Antibody variants against a bacterial DUF3806 domain-containing protein

One loop glutamate of the target, a bacterial DUF3806 domain-containing protein, meets three consecutive arginines of the starting antibody Fv. Nothing here is measured by experiment: structures and binding effects alike are computational predictions.

Target sequence: MKAQVTFETDFFQPVAGEEEKTNPGRFGQALAEWLQTQLRKRGVEVEGIIPEDFGWVVMVSRRPFMLWLGCGNTDGSTTEWSIFPVAEPSLLQRLFKPQTIRPAVDALWEHVKAIVPSIPLVRGITWE

Starting antibody: VH: QVQLVQSGAEVKKPGASVKVSCKASGYTFTDYWMNWVRQAPGQGLEWIGVIDPEDGEFWLDQKFKDRVTITVDKSTSTAYMELSSLRSEDTAVYYCARRRRRRSAFDYWGQGTLVTVSS VL: EIVLTQSPATLSLSPGERATLSCRASESLSEVFSNFLNWFQQKPGQPPKLLIHAASSLHSGVPSRFSGSGSGTDFTLTISSLEPEDFAVYFCQQNLKLPPTFGGGTKVEIK

In silico complex, binder last:
């Protein structure tokens, strides 16, 4: 089951140089940094944030499988944002049963559900 | 002026190994992931694996995991792919291709290395 | 792994005509912000060249006669008016999941 949340806020602004790391009109660094901070405050280990072509990744763990949050915007928007969880197999994950993935994704998503309403100036939160 | 220059064509017998090199220039080698893709004559493209040159972490397609080794030499900005236990169906052009991130497109490709496996 | 099915296998057209190429994925390539589907052009004896990333974004230096569209599992590459240099093989490729996979290709050939 794919999960996502979409919301609006003016709180997260483009960071200078960000589009060179992503693509023109693709933001999310400020959101990813904020999420990293909030997750760490809740006791979640976060390895860091990583740029992507679509926006930014909050990398939670790389082992035993990759677990991360994707962060980005509607193309060009500085007010419309989305977050979605991802779990991906790694070479090591091929040695573990797939059923260990779902509980980890669900646990991460529960943290996101607690955090998103606290985004300054947030409105229009839609969960899927 | 990004360039990926591959080693020359190889002719091999079944059971042998081949090591293809891919020398990068015009960009910071460790900032981009290096992929290997092959194309049998008249056929489509087949992904073999990827390596992150920064730390040497790699991922291989399941069908190659027992026969392929992917490595890098940061000092020469060169990636290597070695395929062992060659079979006639391994005859293909082997390409290196870089990508910026895990989900980025392959934006630059090497010229290709023809590996012919025949008895 | 995600299977990409391209159609038609061969498209025979004349210069100046519109080409429409289809790529279908065995599962959705869409995440909220992006469609992880790329298009490549390949001429004989040459490596593939990137045309379009994220389904619809033109790669630097690619002529505006190329465009991409689609989402979910259905994607289209359009060449609005074929030039002589556009007769080639075109591949779609997904980068949503490992392993990245390629479509079987559509050959655009001169009629």
């Amino acid at each position: 089951m794919k999960a996502q949340v979409t919301f609006e806020t003016d709180f997260f602004q483009p960071v200078a140089g960000e589009e060179e790391k992503t693509n023109p009109g693709r933001f999310g660094q400020a959101l990813a940094e904020w999420l990293q901070t909030q997750l760490r405050k809740r006791g979640v280990e976060v390895e860091g944030i990583i740029p992507e072509d679509f926006g930014w990744v909050v990398m939670v763990s790389r082992r035993p499988f990759m677990l991360w949050l994707g962060c980005g915007n509607t193309d060009g928007s500085t007010t419309e944002w989305s977050i979605f969880p991802v779990a991906e197999p790694s070479l090591l994950q091929r040695l573990f049963k797939p059923q260990t993935i779902r509980p980890a994704v669900d646990a991460l998503w529960e943290h996101v559900k607690a955090i998103v309403p606290s985004i300054p100036l947030v409105r229009g939160i839609t969960w899927e | 002026q990004v360039q990926l220059v591959q080693s020359g064509a190889e002719v091999k017998k079944p059971g042998a190994s081949v090591k293809v090199s891919c020398k990068a220039s015009g960009y910071t080698f460790t900032d981009y992931w290096m992929n290997w893709v092959r194309q049998a004559p008249g056929q489509g493209l087949e992904w073999i694996g990827v390596i992150d040159p920064e730390d040497g972490e790699f991922w291989l397609d399941q069908k190659f995991k027992d026969r392929v080794t992917i490595t890098v030499d940061k000092s020469t900005s060169t990636a290597y792919m070695e395929l062992s236990s060659l079979r006639s169906e391994d005859t293909a052009v082997y390409y290196c291709a870089r990508r910026r991130r895990r989900r980025s497109a392959f934006d630059y490709w090497g010229q290709g290395t023809l590996v012919t496996v025949s008895s | 792994e995600i299977v990409l099915t391209q159609s038609p296998a061969t498209l025979s057209l004349s210069p100046g005509e519109r080409a429409t190429l289809s790529c279908r994925a065995s599962e959705s390539l869409s995440e909220v912000f992006s469609n992880f589907l790329n298009w490549f052009q390949q001429k004989p004896g040459q490596p593939p060249k990137l045309l379009i990333h994220a389904a619809s974004s033109l790669h630097s230096g690619v002529p505006s006669r190329f465009s991409g569209s689609g989402s979910g599992t259905d994607f289209t590459l359009t060449i609005s008016s074929l030039e002589p240099e556009d007769f080639a093989v075109y591949f779609c490729q997904q980068n949503l999941k490992l392993p990245p996979t390629f479509g079987g290709g559509t050959k655009v050939e001169i009629k």

That glutamate is Glu52. Residues marked heavy or light belong to the antibody, and all others to the target; numbering is sequential along each chain. Each design is compared with the parent sequence, the best so far.

1. Q: What do leucine in place of heavy Arg102 and proline in place of light Val32 do to binding? A: They strengthen predicted binding. In CDR-H3, leucine gives up a salt bridge to Glu88 but keeps the backbone hydrogen bond to Glu52 and extends its packing from Met66 to Val57, Met59 and Trp68, a plausible home for a nonpolar side chain. In CDR-L1, proline retains Gln4 and adds Phe84. Either change could be responsible, and both enter the parent sequence.

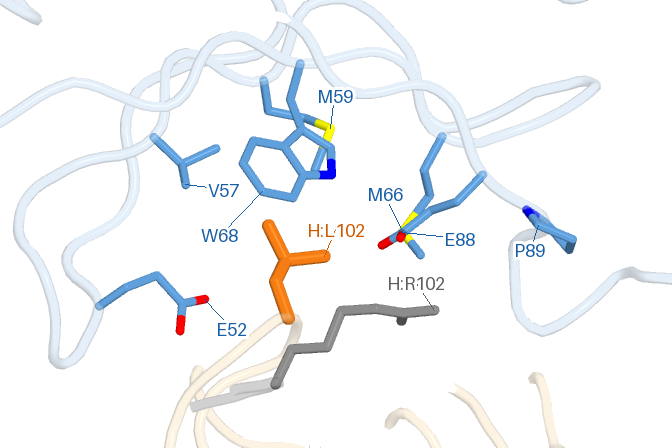
Leucine in place of heavy Arg102 near Glu52, Met66, Trp68 and Glu88, with the old side chain gray, the new one orange and target residues blue. Here and below, any dashes link polar atoms that lie close in one sampled model; the text counts only contacts that most of the models share.

2. Q: With methionine in place of heavy Val50 and tyrosine in place of heavy Asp52, would the antibody lose grip? A: Yes, its predicted grip loosens greatly. In the parent's CDR-H2, valine grazes Leu91 and aspartate forms a salt bridge with Arg62. Larger side chains may crowd this spot, but the design cannot be placed reliably, so that remains a guess.

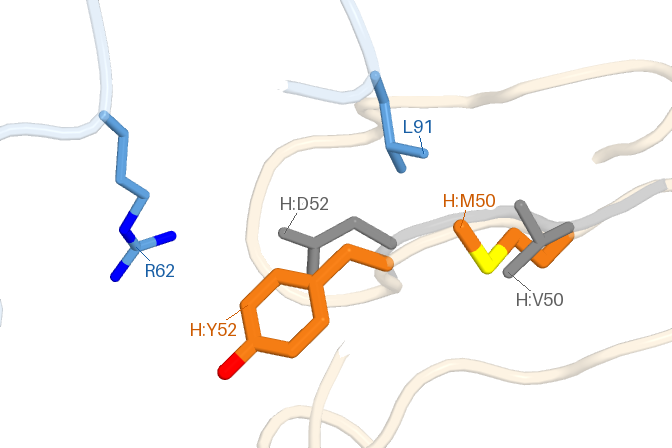
Methionine in place of heavy Val50 and tyrosine in place of heavy Asp52, laid onto the earlier pose near Arg62 and Leu91.

3. Q: Do tyrosine in place of heavy Arg103 and tyrosine in place of light Phe33 bring about stronger binding? A: No, predicted binding weakens sharply. The CDR-H3 arginine pairs with Glu88 and lies against Phe54 and Trp68, while the phenylalanine covers Phe54, Cys71, Gly72, Ser82 and Phe84. Losing the charge or forcing a hydroxyl into that patch could hurt, though no dependable pose shows which.

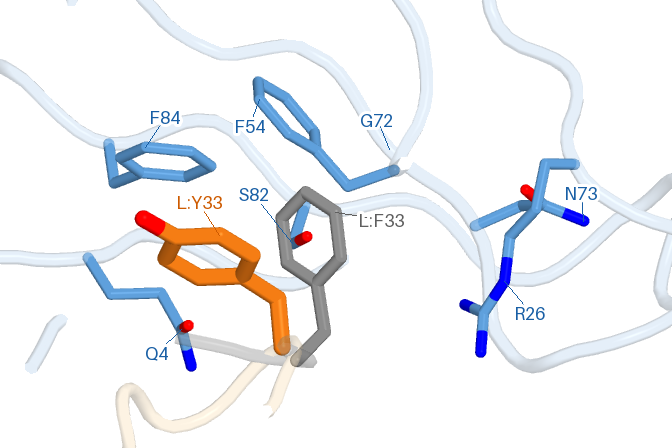
Tyrosine in place of light Phe33 near Phe54, Gly72, Ser82 and Phe84.

4. Q: Determine whether binding rises with glycine in place of heavy Glu54 and lysine in place of heavy Glu57. A: No, it is predicted to fall. These CDR-H2 glutamates form salt bridges with Arg62 and Arg63, respectively. Glycine makes no lasting contact, and lysine leaves Leu91 and brings a positive charge near Arg63, where repulsion is likely.

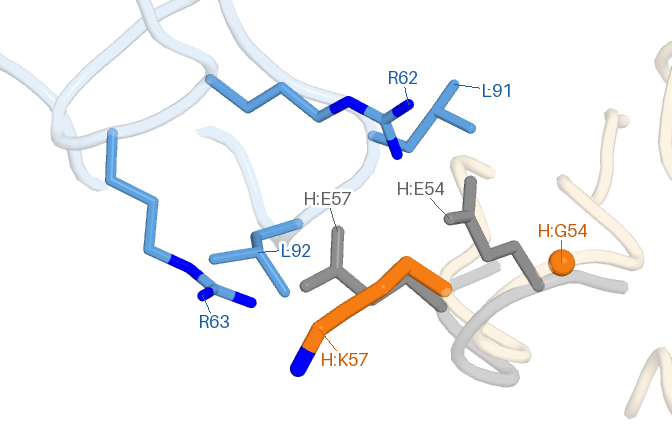
Glycine in place of heavy Glu54 and lysine in place of heavy Glu57 near Arg62, Arg63, Leu91 and Leu92.

5. Q: What do tryptophan in place of heavy Phe58 and isoleucine in place of heavy Arg103 do to binding? A: They greatly weaken predicted binding. Tryptophan exchanges a faint touch on Leu91 for packing against Leu92, and the pose shifts. Isoleucine still meets Phe54 and Trp68 but loses the Glu88 salt bridge and the backbone bond to Glu52, suggesting that packing alone is insufficient here.

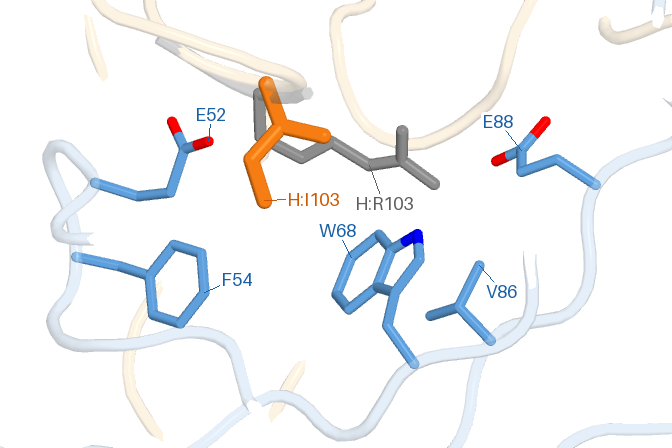
Isoleucine in place of heavy Arg103 near Glu52, Phe54, Trp68 and Glu88.

6. Q: With valine in place of light Pro32 and isoleucine in place of light Phe33, would the antibody lose grip? A: No, its grip is predicted to tighten. Valine, like proline, touches Gln4 and Phe84. Isoleucine keeps Phe54, Gly72 and Phe84 but lets go of Cys71 and Ser82. A smaller nonpolar side chain apparently suffices, although the contacts do not explain the gain. Both changes are carried forward.

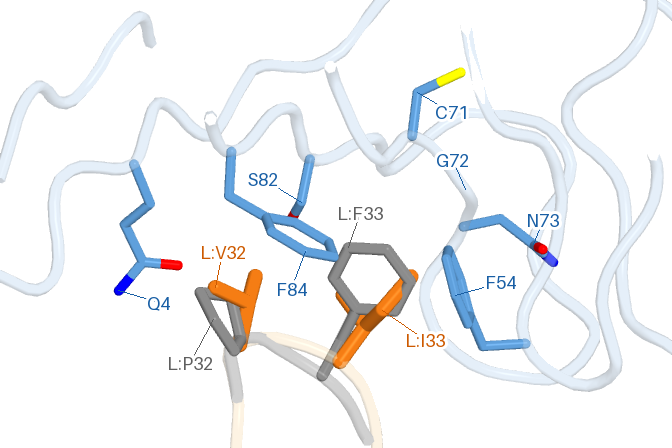
Valine in place of light Pro32 and isoleucine in place of light Phe33 near Gln4, Phe54, Gly72 and Phe84.

7. Q: Do arginine in place of light Glu31 and proline in place of light Val32 bring about stronger binding? A: No, modelled binding weakens. Both original residues rest on Phe84, whereas arginine finds no steady partner and proline holds only Gln4. Heavy Arg100 also stops packing against Lys21. Reduced cover of the Phe84 ring may contribute.

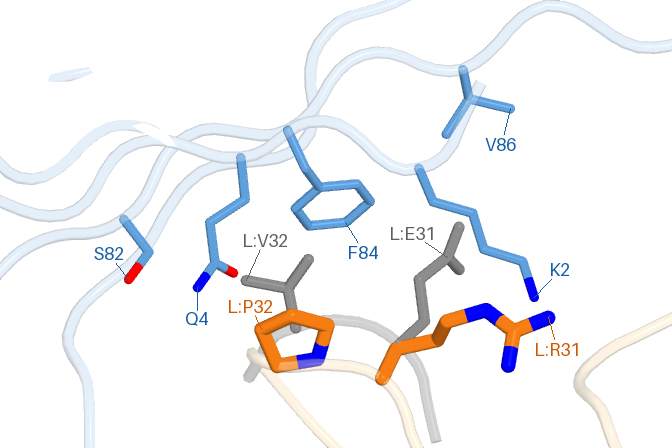
Arginine in place of light Glu31 and proline in place of light Val32 near Lys2, Gln4 and Phe84.

8. Q: Determine whether binding rises with glutamine in place of heavy Glu57 and phenylalanine in place of heavy Arg100. A: No, the prediction falls steeply. The parent's glutamate pairs with Arg63, and its CDR-H3 arginine hydrogen-bonds to the Lys21 backbone beside Pro51 and Glu52. Glutamine lacks the charge and phenylalanine's ring cannot donate that bond, but the new pose is too uncertain to confirm either cause.

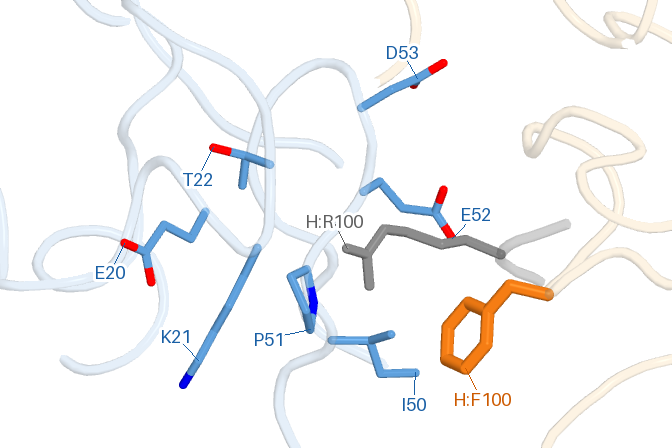
Phenylalanine in place of heavy Arg100 near Lys21, Pro51 and Glu52.

9. Q: What do proline in place of heavy Ser104 and arginine in place of light Ser30 do to binding? A: They weaken predicted binding severely, leaving no trustworthy pose. The heavy serine hydrogen-bonds to Glu52 and Asp53, and proline has neither its hydroxyl nor its backbone NH. The light serine only brushes Lys2, which might repel an arginine.

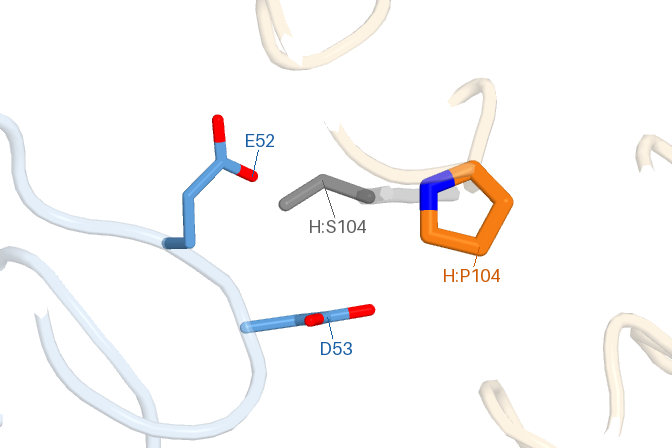
Proline in place of heavy Ser104 near Glu52 and Asp53.

10. Q: With serine in place of heavy Asp55 and proline in place of heavy Ala105, would the antibody lose grip? A: No, its predicted grip stays about the same. Serine drops aspartate's salt bridge to Arg63, and proline leans on Asp53 instead of bonding to it through the backbone. Asp53 loses its hydrogen bond with heavy Ser104 but gains one with light His53, perhaps compensating. The parent sequence stands.

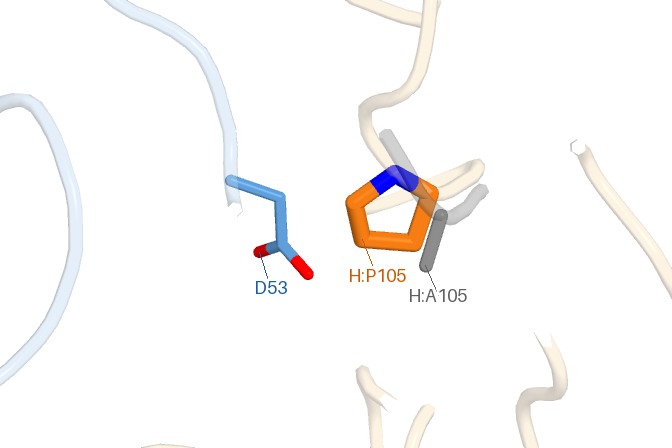
Proline in place of heavy Ala105 beside Asp53.

11. Q: Do asparagine in place of heavy Asp52 and arginine in place of light Glu31 bring about stronger binding? A: Yes, stronger binding is predicted. Aspartate by now only skims Arg62 and Leu91, and asparagine makes no stable contact. Arginine keeps Phe84 and adds a hydrogen bond to the Met1 backbone. As the pose shifts, heavy Glu57 switches from Arg63 to Arg62 and heavy Arg100 bonds to the Thr22 backbone. The same arginine fared worse alongside proline in design 7, so context seems to matter. Both changes join the parent sequence.

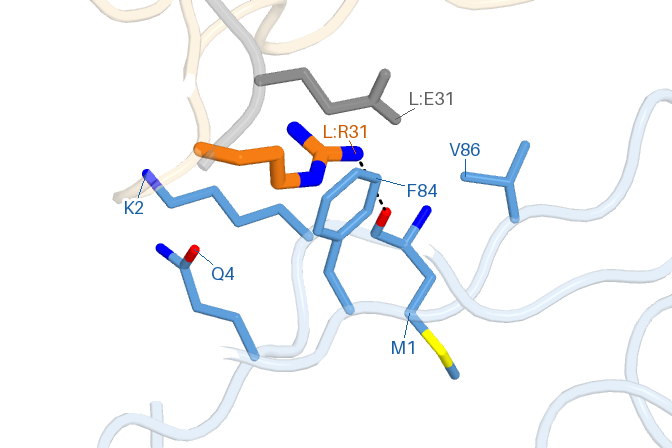
Arginine in place of light Glu31 near Met1, Lys2 and Phe84.

12. Q: Determine whether binding rises with proline in place of light Val32 and isoleucine in place of light Leu98. A: No, computed binding falls. Proline touches Gln4 and Ser82 but lacks valine's backbone hydrogen bond to Gln4. In CDR-L3, isoleucine keeps the backbone bond to Glu88 yet loses that to Ser90, along with packing against Glu88 and Leu91. Its earlier branch point may fit less well.

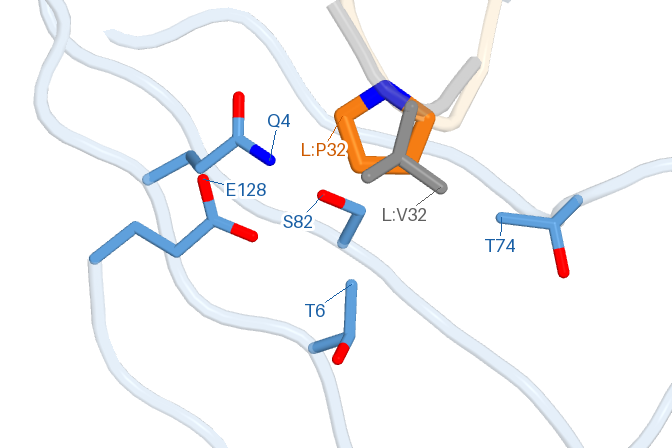
Proline in place of light Val32 near Gln4 and Ser82.

13. Q: What do glutamine in place of heavy Glu57 and leucine in place of light Arg31 do to binding? A: Nothing notable; predicted binding holds steady. Glutamine trades the Arg62 salt bridge for a hydrogen bond to that residue's backbone. Leucine loses Met1 but lies against Lys2, Gln4 and Phe84. In a shifted pose, heavy Arg100 loses its backbone partners while heavy Leu102 gains contacts, which may balance out. Neither change is kept.

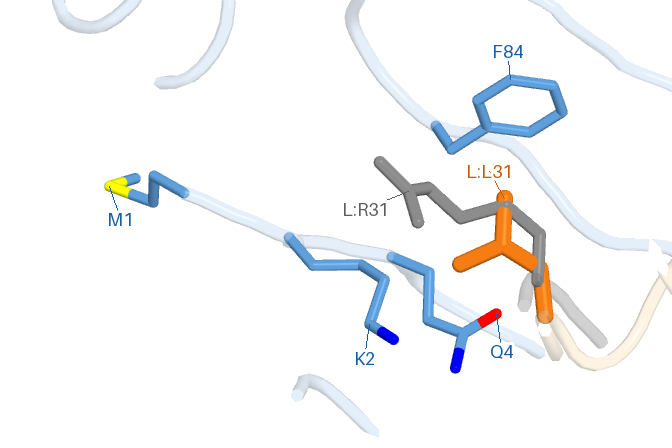
Leucine in place of light Arg31 near Met1, Lys2, Gln4 and Phe84.

14. Q: With leucine in place of light Phe36 and asparagine in place of light Leu98, would the antibody lose grip? A: Yes, its modelled grip loosens greatly. Leucine fails to hold Phe54 and Phe84, which the larger ring reaches. Asparagine adds a hydrogen bond to Glu88 but abandons Ser90 and Leu91. The pose moves, and heavy Arg100 loses Thr22, Asn23 and Asp53. The new polar bond seems a poor exchange for nonpolar packing.

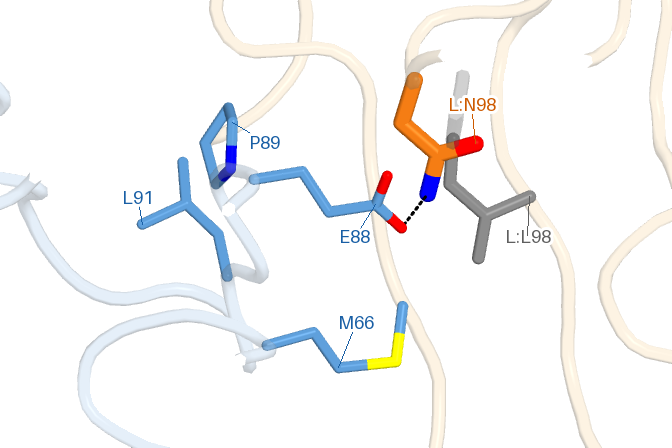
Asparagine in place of light Leu98 near Glu88 and Leu91.

15. Q: Do valine in place of heavy Arg100 and tyrosine in place of heavy Ser104 bring about stronger binding? A: No, predicted binding is far weaker. Arginine bonds to the backbone of Glu20, Lys21 and Thr22, to Asn23 and, by a salt bridge, to Asp53; valine merely grazes Glu52. Tyrosine loses serine's hydrogen bond to Asp53. Stripping this polar patch of partners probably explains the drop.

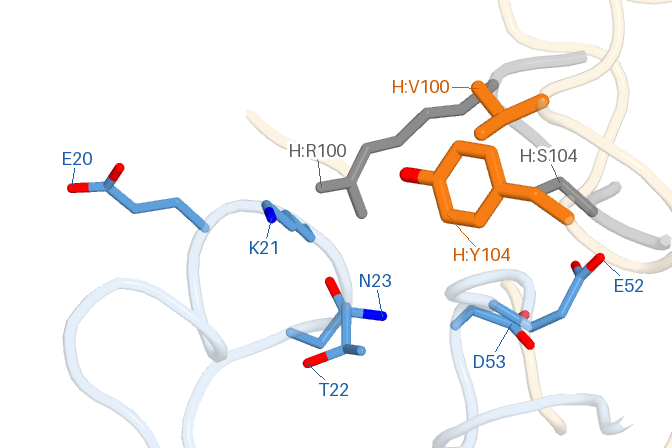
Valine in place of heavy Arg100 and tyrosine in place of heavy Ser104 near Glu20, Lys21, Thr22, Asn23 and Asp53.

16. Q: Determine whether binding rises with proline in place of heavy Arg103 and lysine in place of light Arg31. A: No, it is predicted to fall a long way. Proline sits against Phe54 and Trp68 without arginine's Glu88 salt bridge or backbone bond to Glu52. Lysine keeps Phe84 but loses Met1, and the pose shifts. Since design 13 tolerates losing Met1, the heavy change is the likelier cause.

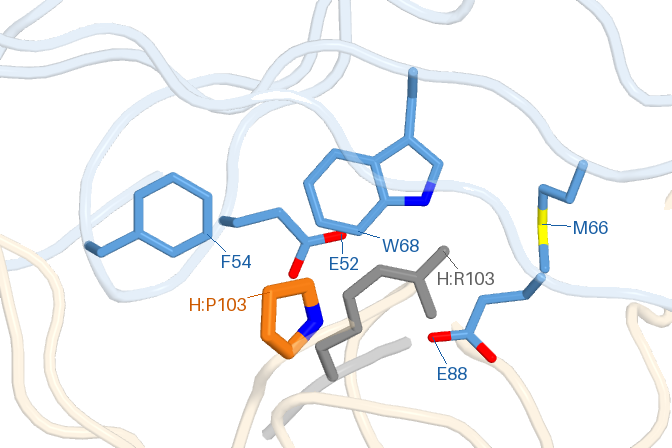
Proline in place of heavy Arg103 near Glu52, Phe54, Trp68 and Glu88.

17. Q: What do leucine in place of heavy Arg100 and phenylalanine in place of heavy Arg103 do to binding? A: They greatly weaken predicted binding. Leucine only rests against Glu52, forfeiting arginine's polar network. Phenylalanine keeps the backbone bond to Glu52 and meets Met66 and Trp68, but cannot pair with Glu88. Nonpolar bulk appears unable to replace charge on this acidic surface.

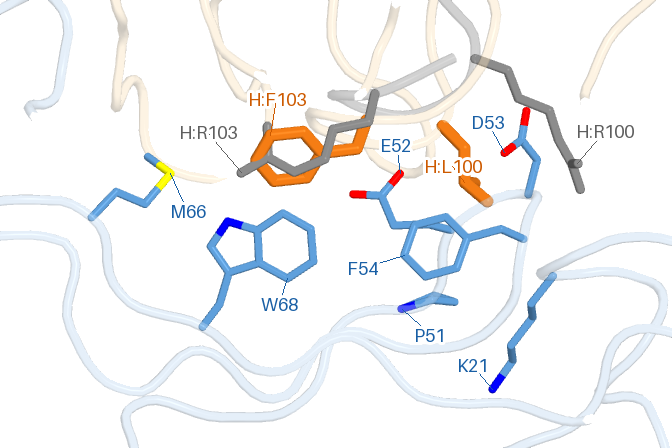
Leucine in place of heavy Arg100 and phenylalanine in place of heavy Arg103 near Glu52, Asp53, Met66 and Trp68.

Design 11 is the best overall, with a confidently modelled interface and predicted binding far stronger than at the start. It carries heavy Asn52 and Leu102 and light Arg31 and Ile33.

Final antibody: VH: QVQLVQSGAEVKKPGASVKVSCKASGYTFTDYWMNWVRQAPGQGLEWIGVINPEDGEFWLDQKFKDRVTITVDKSTSTAYMELSSLRSEDTAVYYCARRRRLRSAFDYWGQGTLVTVSS VL: EIVLTQSPATLSLSPGERATLSCRASESLSRVISNFLNWFQQKPGQPPKLLIHAASSLHSGVPSRFSGSGSGTDFTLTISSLEPEDFAVYFCQQNLKLPPTFGGGTKVEIK

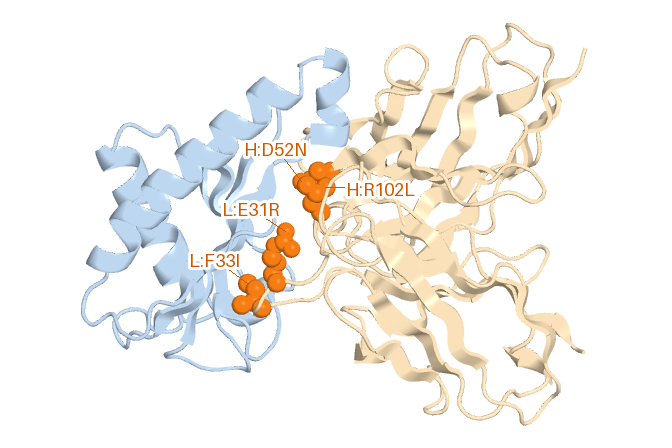
The whole final complex, with the target pale blue, the antibody pale orange and side chains that differ from the start as orange spheres.

Because the changes come in pairs, preferences at single positions are inferences. The predictions favor heavy Arg100 and Arg103 facing the acidic Glu52, Asp53 and Glu88, with small, polar heavy Ser104 beside Asp53; every design replacing one of these fares far worse. They favor nonpolar light Ile33 and aromatic light Phe36 against Phe54 and Phe84, light Leu98 against Leu91, and light Val32 with its backbone NH free for Gln4. Leucine suits heavy position 102, although its early contacts do not persist in the final pose. Light position 31 accepts arginine or leucine, and heavy position 57 glutamate or glutamine. The predictions argue against positive charge facing Arg63, added bulk at heavy positions 50 and 52 together, and trading the polar bonds of heavy positions 100, 103 and 104 for packing alone.